# Recognition of a SnoaL-like domain-containing protein by a minibinder

Target, a SnoaL-like domain-containing protein: MEITGTDSCGNSPKNLFVARFEEHLARRDVAAIAEVLADGCVLEVVGGPEATGREDVAAALVDAVPDGLVAAHVEAAITHGRAASAWGTWTTAGGEVVSWSHVLWFRTLKAEHFAHIRLFRS

Starting binder: DPRDDLITPEQAEAQRREFQRLVSRSLSQLENATSPVERSRAIIALQGLAVFIETFARTLKEQAEALAEENQ

Predicted structure:
Amino acid sequence: MEITGTDSCGNSPKNLFVARFEEHLARRDVAAIAEVLADGCVLEVVGGPEATGREDVAAALVDAVPDGLVAAHVEAAITHGRAASAWGTWTTAGGEVVSWSHVLWFRTLKAEHFAHIRLFRS
Amino acid sequence: DPRDDLITPEQAEAQRREFQRLVSRSLSQLENATSPVERSRAIIALQGLAVFIETFARTLKEQAEALAEENQ
Repeated sequence: MEITGTDSCGNSPKNLFVARFEEHLARRDVAAIAEVLADGCVLEVVGGPEATGREDVAAALVDAVPDGLVAAHVEAAITHGRAASAWGTWTTAGGEVVSWSHVLWFRTLKAEHFAHIRLFRS
Repeated sequence: DPRDDLITPEQAEAQRREFQRLVSRSLSQLENATSPVERSRAIIALQGLAVFIETFARTLKEQAEALAEENQ
């Protein structure tokens, strides 16, 4: 799998943290994802499931990623205060392109854990 | 530490310019889209950006209301 765009997401600690999250998510690395979630993290997949709690949110995030990605591209990321937004595409082995957008809220002003995630996808 | 969230005026201006640039780019992508995939990419970006900016709007409204009460 080829991951691109993560080096163009800005150099602040928050922007770098978001780019690393998108790498973990594209690799469907549930353990690495869980490490960056707050205990009471809430996930909302728009048009899909909701989840609460570190382990349940990590599992639900991975379930939202198509199996067998050959590429993931981060088009942009932006952060301000506790809020972040990133968007891009996933490309499957069959050539299907899924567009996604993630809005993420840090638990504190430090780039340590997400407390809330809203996920849009096509 | 509250000081961990401080940014310089230059950093704040750069964030504002980047936000404006990204919104303008996404709107242009939507206007120029010629395929379902291109249209979907633009819509998804705008949906996320809209939710992102709603966070600021809520904070700003709360601050303005508090300041207005102090000014009375």

All structures and binding outcomes described here are computed predictions, not measurements.

## 1. I44→L and V51→F

The binder carrying I44→L and V51→F is predicted to engage the target far less strongly than the starting design. Both positions lie in helix 2, where I44 rests against target S99, W100, S101 and F120 through S122, and V51 meets target V103, W105, R118 and F120. The mutant cannot be placed reliably on the target. A poor steric fit is plausible, but neither substitution can be blamed alone. The starting design remains the current lead.

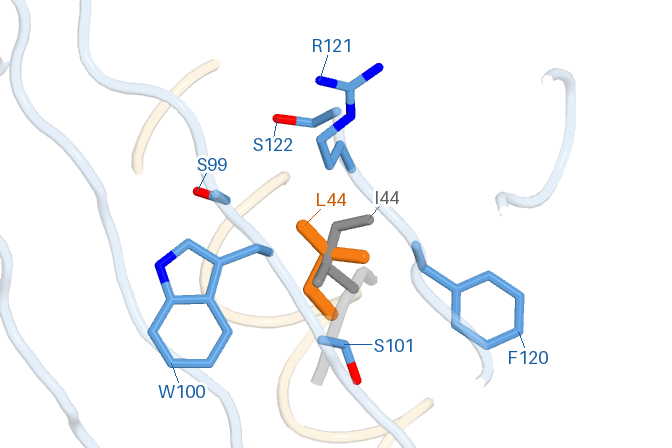
Binder I44→L, with the old side chain gray and the new one orange, beside target S99, W100, S101 and F120 in blue. Throughout, dashed lines are the polar contacts of just the one model drawn; the text goes by what most predictions agree on, which may be fewer bonds.

## 2. R41→K

Introduced into the current lead, R41→K produces essentially no change in predicted binding. In helix 2, arginine forms a salt bridge with target E75 and lies against target T89. Lysine keeps only the T89 contact, which suggests that this salt bridge contributes little. The lead retains R41.

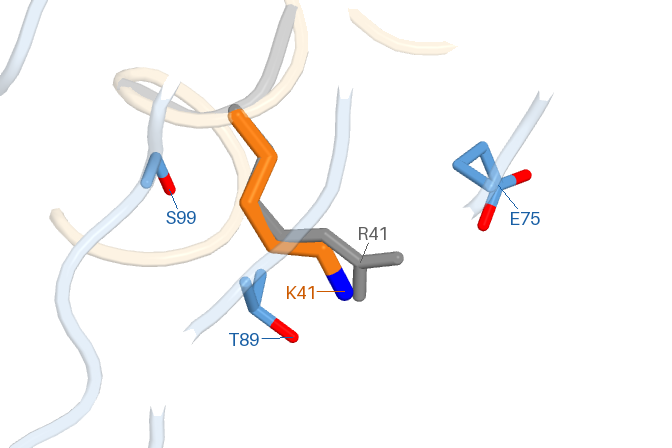
Binder R41→K with target E75, T89 and S99.

## 3. D5→E

Should the binder carry D5→E, its affinity is expected to hold about steady. This residue of the N-terminal loop touches target L109 in either form. Glutamate preserves the charge and adds a methylene group with no evident benefit, so D5 stays.

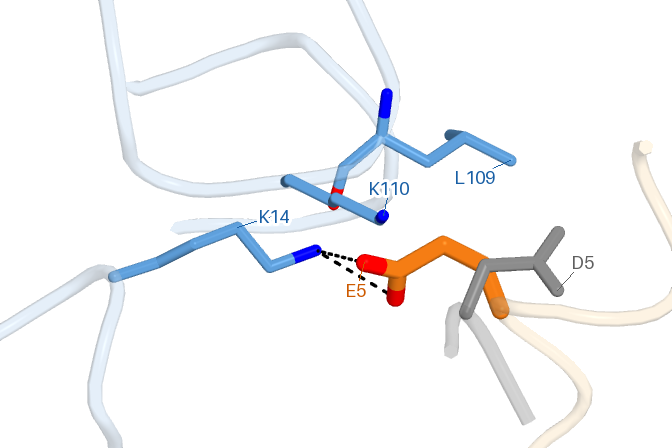
Binder D5→E with target K14, L109 and K110.

## 4. S26→N

S26→N leaves the binder's modelled hold on the target tighter than that of the current lead. From helix 1, serine and asparagine alike only graze target W87. The amide is larger and offers more ways to form hydrogen bonds, but the contacts do not explain the gain. N26 is carried forward.

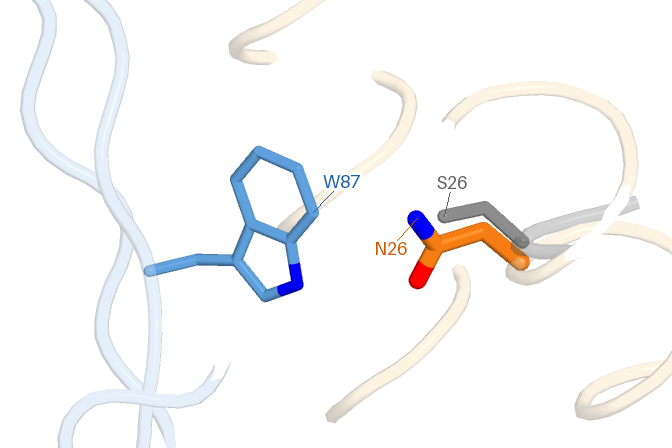
Binder S26→N beside target W87.

## 5. A45→I and L49→Y

With A45→I and L49→Y, computed binding comes out weaker than for the current lead. Both helix 2 positions lean on target W87 before and after the change. Elsewhere, binder Q15 gains a hydrogen bond to target S12, and binder R41 reaches target S99. The branched isoleucine or the bulky tyrosine may suit the surface around W87 less well, although their effects cannot be separated. Neither is kept.

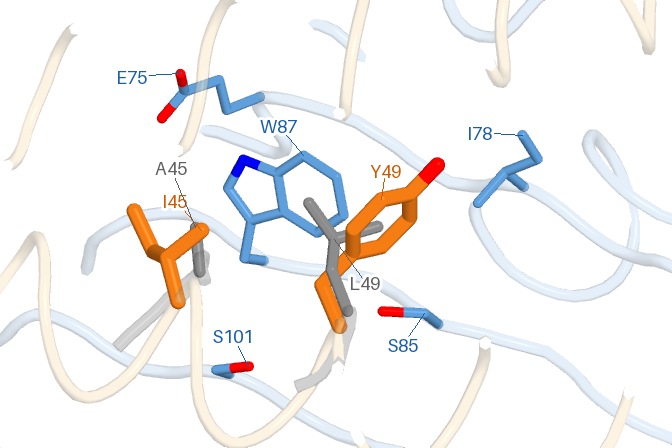
Binder A45→I and L49→Y with target E75, I78, S85, W87 and S101.

## 6. L22→K and T59→M

For L22→K together with T59→M, the predicted effect on binding is favorable. In helix 1, L22 touches target I78 and W87, whereas lysine keeps only W87. Position 59, in helix 2, makes no consistent target contact in either form at this stage. A salt bridge also appears between binder D5 and target R82. Lysine can lay its chain and positive charge against an aromatic ring, which may help, but the gain belongs to the pair. Both substitutions enter the lead.

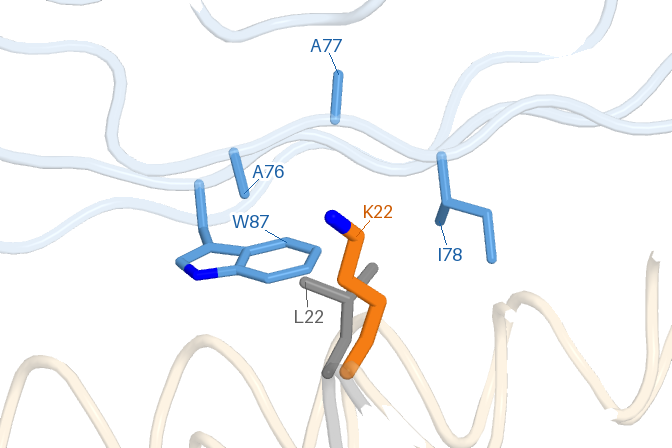
Binder L22→K with target A76, A77, I78 and W87.

## 7. T55→S

The T55→S mutant is predicted to engage the target less strongly than the current lead. Both residues form a hydrogen bond from helix 2 to target W105. Serine settles against that ring but gives up target A83, as does binder F56. New contacts from binder K22 to target I78 and binder I44 to target S122 do not compensate. Threonine's methyl group probably helps seat this turn of the helix, and T55 is retained.

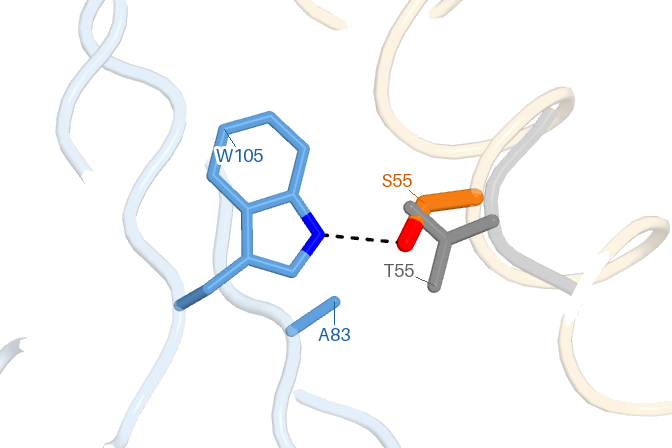
Binder T55→S with target A83 and W105.

## 8. I44→Q

Placed in the current lead, I44→Q produces a large loss in predicted binding. Isoleucine covers target S99, W100, S101, F120 and R121, with a backbone hydrogen bond to S101, while the mutant has no dependable bound arrangement. Burying a polar amide here is probably costly. The earlier leucine mutant hints that shape matters too, though it carried a second substitution. I44 stays.

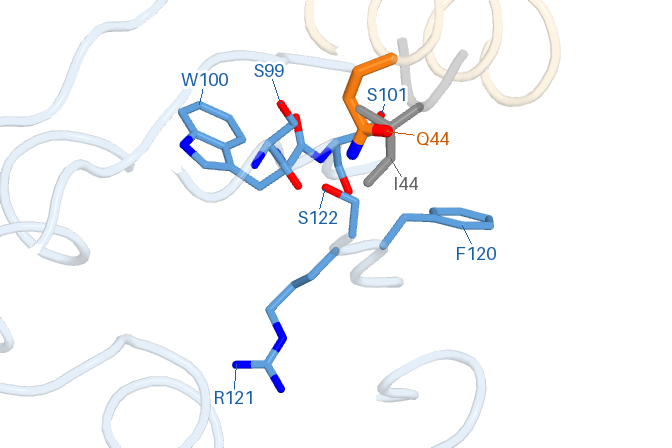
Binder I44→Q with target S99, W100, S101, F120, R121 and S122.

## 9. Q15→V and F19→W

Should the binder carry Q15→V and F19→W, its affinity is expected to fall. These helix 1 positions keep their partners: residue 15 touches target H80, and residue 19 only brushes target I78 despite its larger ring. Binder Q11 gains target H80 and binder K22 gains target I78, while binder F56 loses target A83. Valine's modest helix propensity may contribute, but the contacts identify no clear cause. The pair is dropped.

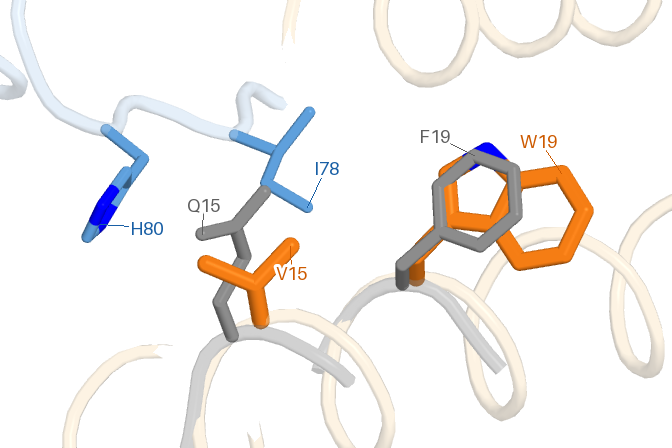
Binder Q15→V and F19→W with target I78 and H80.

## 10. S40→Y

S40→Y leaves the modelled hold on the target far looser than that of the current lead. The small helix 2 serine makes only glancing contact with target S99 and S122, and with tyrosine no trustworthy complex emerges. There is probably too little room for a ring, since light contact need not mean free space. The lead keeps S40.

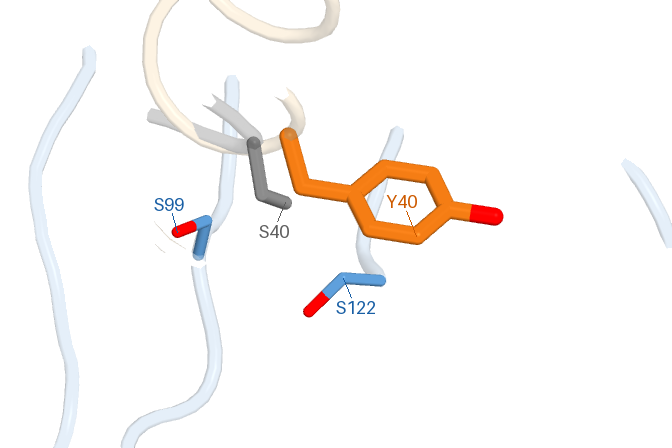
Binder S40→Y with target S99 and S122.

## 11. A45→L

With A45→L, computed binding comes out much weaker than for the current lead. Alanine sets its methyl group against target W87, whereas the leucine mutant finds no convincing position on the target. Together with the earlier isoleucine-containing pair, this suggests that branched aliphatic side chains fit poorly here. Leucine is not adopted.

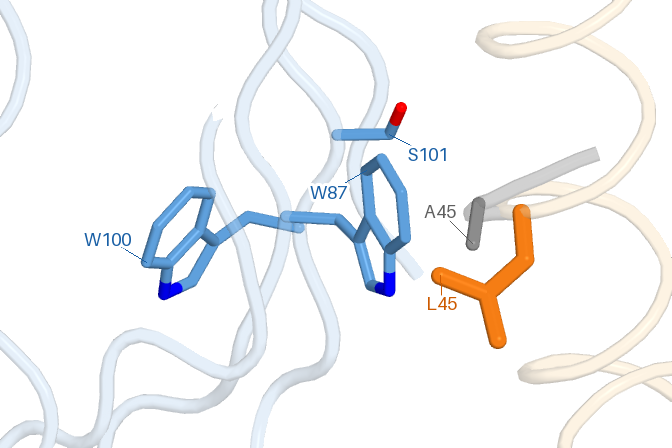
Binder A45→L with target W87, W100 and S101.

## 12. A45→W

For A45→W, the predicted verdict on binding is favorable. Where alanine reaches only target W87, tryptophan lies against target E75, W87 and G88 and is hydrogen-bonded to the target backbone at G88 and W100. A flat indole with a polar NH can plausibly fit where leucine's branched, wholly nonpolar tip cannot, so size alone is a poor guide.

The surrounding interface adjusts. Binder F19 and K22 gain target I78, and binder R41 gains target S99. Binder D5 loses its salt bridge to target R82, while binder Q15 and V37 lose their packing against target H80 and V97, respectively. W45 joins the lead.

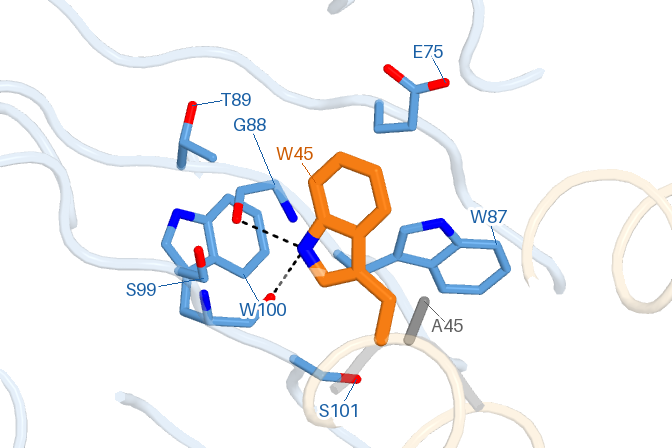
Binder A45→W with target E75, W87, G88, S99 and W100.

## 13. R41→Y

The R41→Y mutant is predicted to engage the target less strongly than the current lead. Arginine now runs along target T89 and S99. Tyrosine trades T89 for target V97 and makes a backbone hydrogen bond to S99, to which binder W45 also gains a hydrogen bond. The loss of the T89 contact, the positive charge or the flexible chain may outweigh these additions. R41 remains.

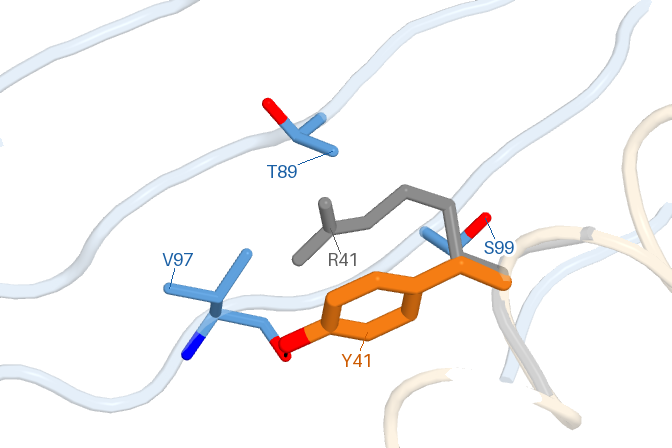
Binder R41→Y with target T89, V97 and S99.

## 14. R25→L and V51→E

Introduced into the current lead, R25→L and V51→E produce a large loss in predicted binding. In helix 1, leucine removes the salt bridge to target E75 and finds no lasting partner. In helix 2, glutamate keeps target V103 and F120 and forms a salt bridge with target R118, but loses target W105.

Binder K22 and N26 gain contact with target A76 and W87, respectively. However, binder Q15 loses its hydrogen bond to target H80, and binder R41 and I44 no longer rest on target T89 and S101. The broken salt bridge and the charge placed in a largely hydrophobic patch are both plausible causes. Neither substitution is kept.

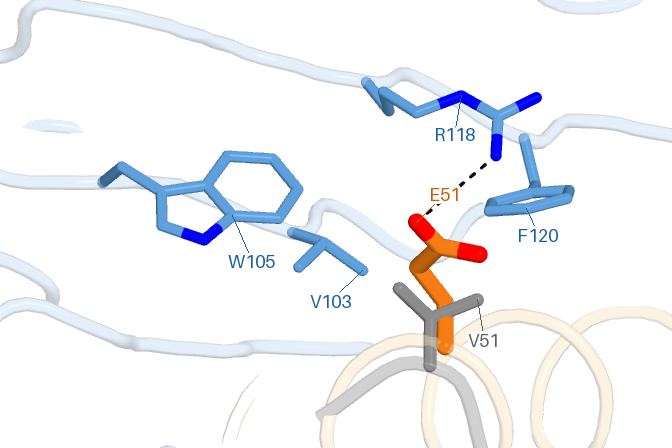
Binder V51→E with target V103, W105, R118 and F120.

## 15. Q15→K

Should the binder carry Q15→K, its affinity is expected to rise. Glutamine forms a hydrogen bond with target H80. Lysine instead stretches across target I78 and H80 and donates a hydrogen bond to the backbone of target T79. Its longer chain appears to supply nonpolar contact while delivering an amino group to the strand, a reach that the valine tried earlier lacks. K15 is carried forward.

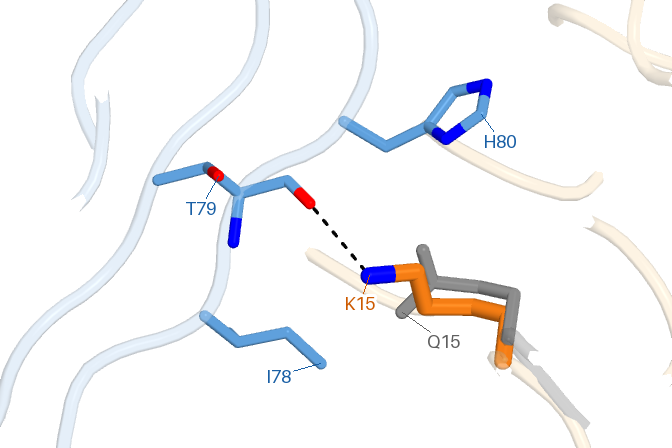
Binder Q15→K with target I78, T79 and H80.

## 16. D5→G

D5→G leaves the binder's modelled hold on the target about as it was. Aspartate rests against target L109, while glycine only skims target H80 and L109. Since neither lengthening nor removing the side chain matters much, this loop position seems peripheral. The lead keeps D5.

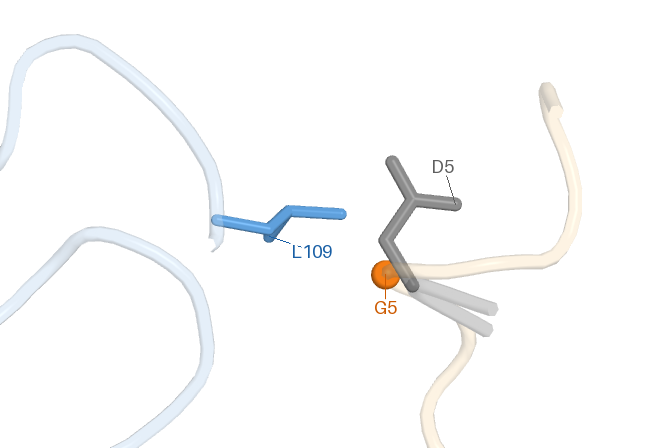
Binder D5→G beside target L109.

## 17. W45→A

With W45→A, computed binding comes out weaker than for the current lead. Alanine preserves the contact with target W87 but gives up target E75 and G88, along with the hydrogen bonds to the target backbone. The reversal supports a contribution from the indole that persists alongside binder K15. W45 is retained.

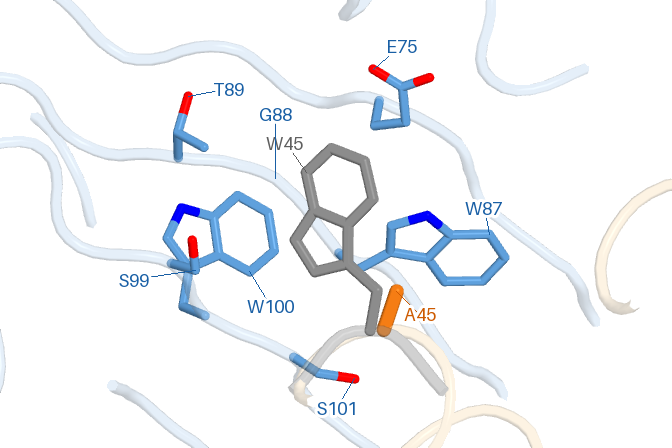
Binder W45→A with target E75, W87, G88, S99 and W100.

## 18. R41→K

For R41→K, now made next to binder W45, the predicted verdict on binding is neutral. Both side chains lie along target T89 and S99, and neither forms a salt bridge with target E75. Either long, flexible, basic residue appears adequate, and the lead keeps R41.

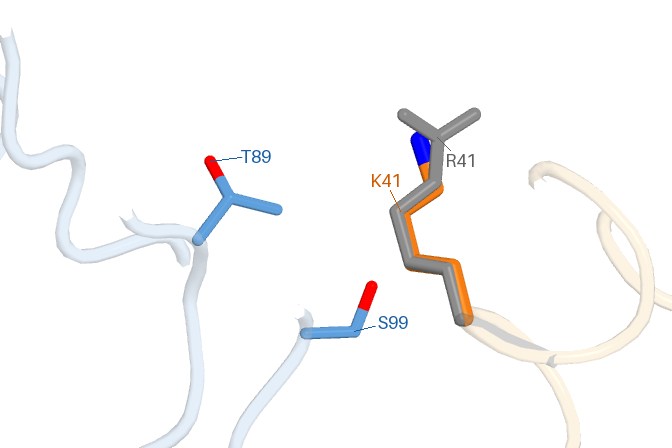
Binder R41→K with target T89 and S99.

## The resulting design

The best design overall: DPRDDLITPEQAEAKRREFQRKVSRNLSQLENATSPVERSRAIIWLQGLAVFIETFARMLKEQAEALAEENQ

It carries Q15→K, L22→K, S26→N, A45→W and T59→M, and is predicted to bind far more strongly than the starting design. Its interface is modelled with confidence, and in this complex binder M59 reaches target H80 and A83.

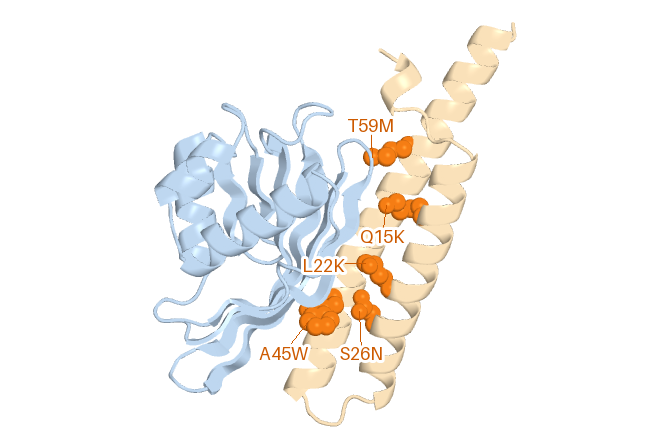
The whole final complex, with the target pale blue, the binder pale orange and the side chains that differ from the start as orange spheres.

## What this target wants from a binder

The predictions favor two helices laid across the target's strands, with helix 2 supplying a hydrophobic core. Binder position 44 favors isoleucine against target S99 through S101 and F120. Position 45 tolerates alanine but prefers tryptophan, which meets target W87 and bonds to the nearby backbone. Valine at 51 sits against target V103, W105 and F120, and threonine outperforms serine at 55. Binder L49, F52 and F56 extend this nonpolar face, although none is tested alone.

Around the core, the predictions favor long basic side chains: lysine at binder position 15 to reach the backbone of target T79, and arginine or lysine at 41 along target T89 and S99. Asparagine is preferred to serine at binder position 26, for reasons that remain unclear. Support for binder K22 and M59, and for the salt bridge from binder R25 to target E75, comes only from paired substitutions.

The predictions disfavor tyrosine at binder positions 40 and 41, glutamine at 44 and leucine at 45. Paired substitutions also counsel caution with leucine at 44, isoleucine at 45, tyrosine at 49, phenylalanine or glutamate at 51, and valine at 15 with tryptophan at 19. Several disfavored mutants gain a hydrogen bond or salt bridge, so on this surface a new polar contact appears to help only when the side chain also fits.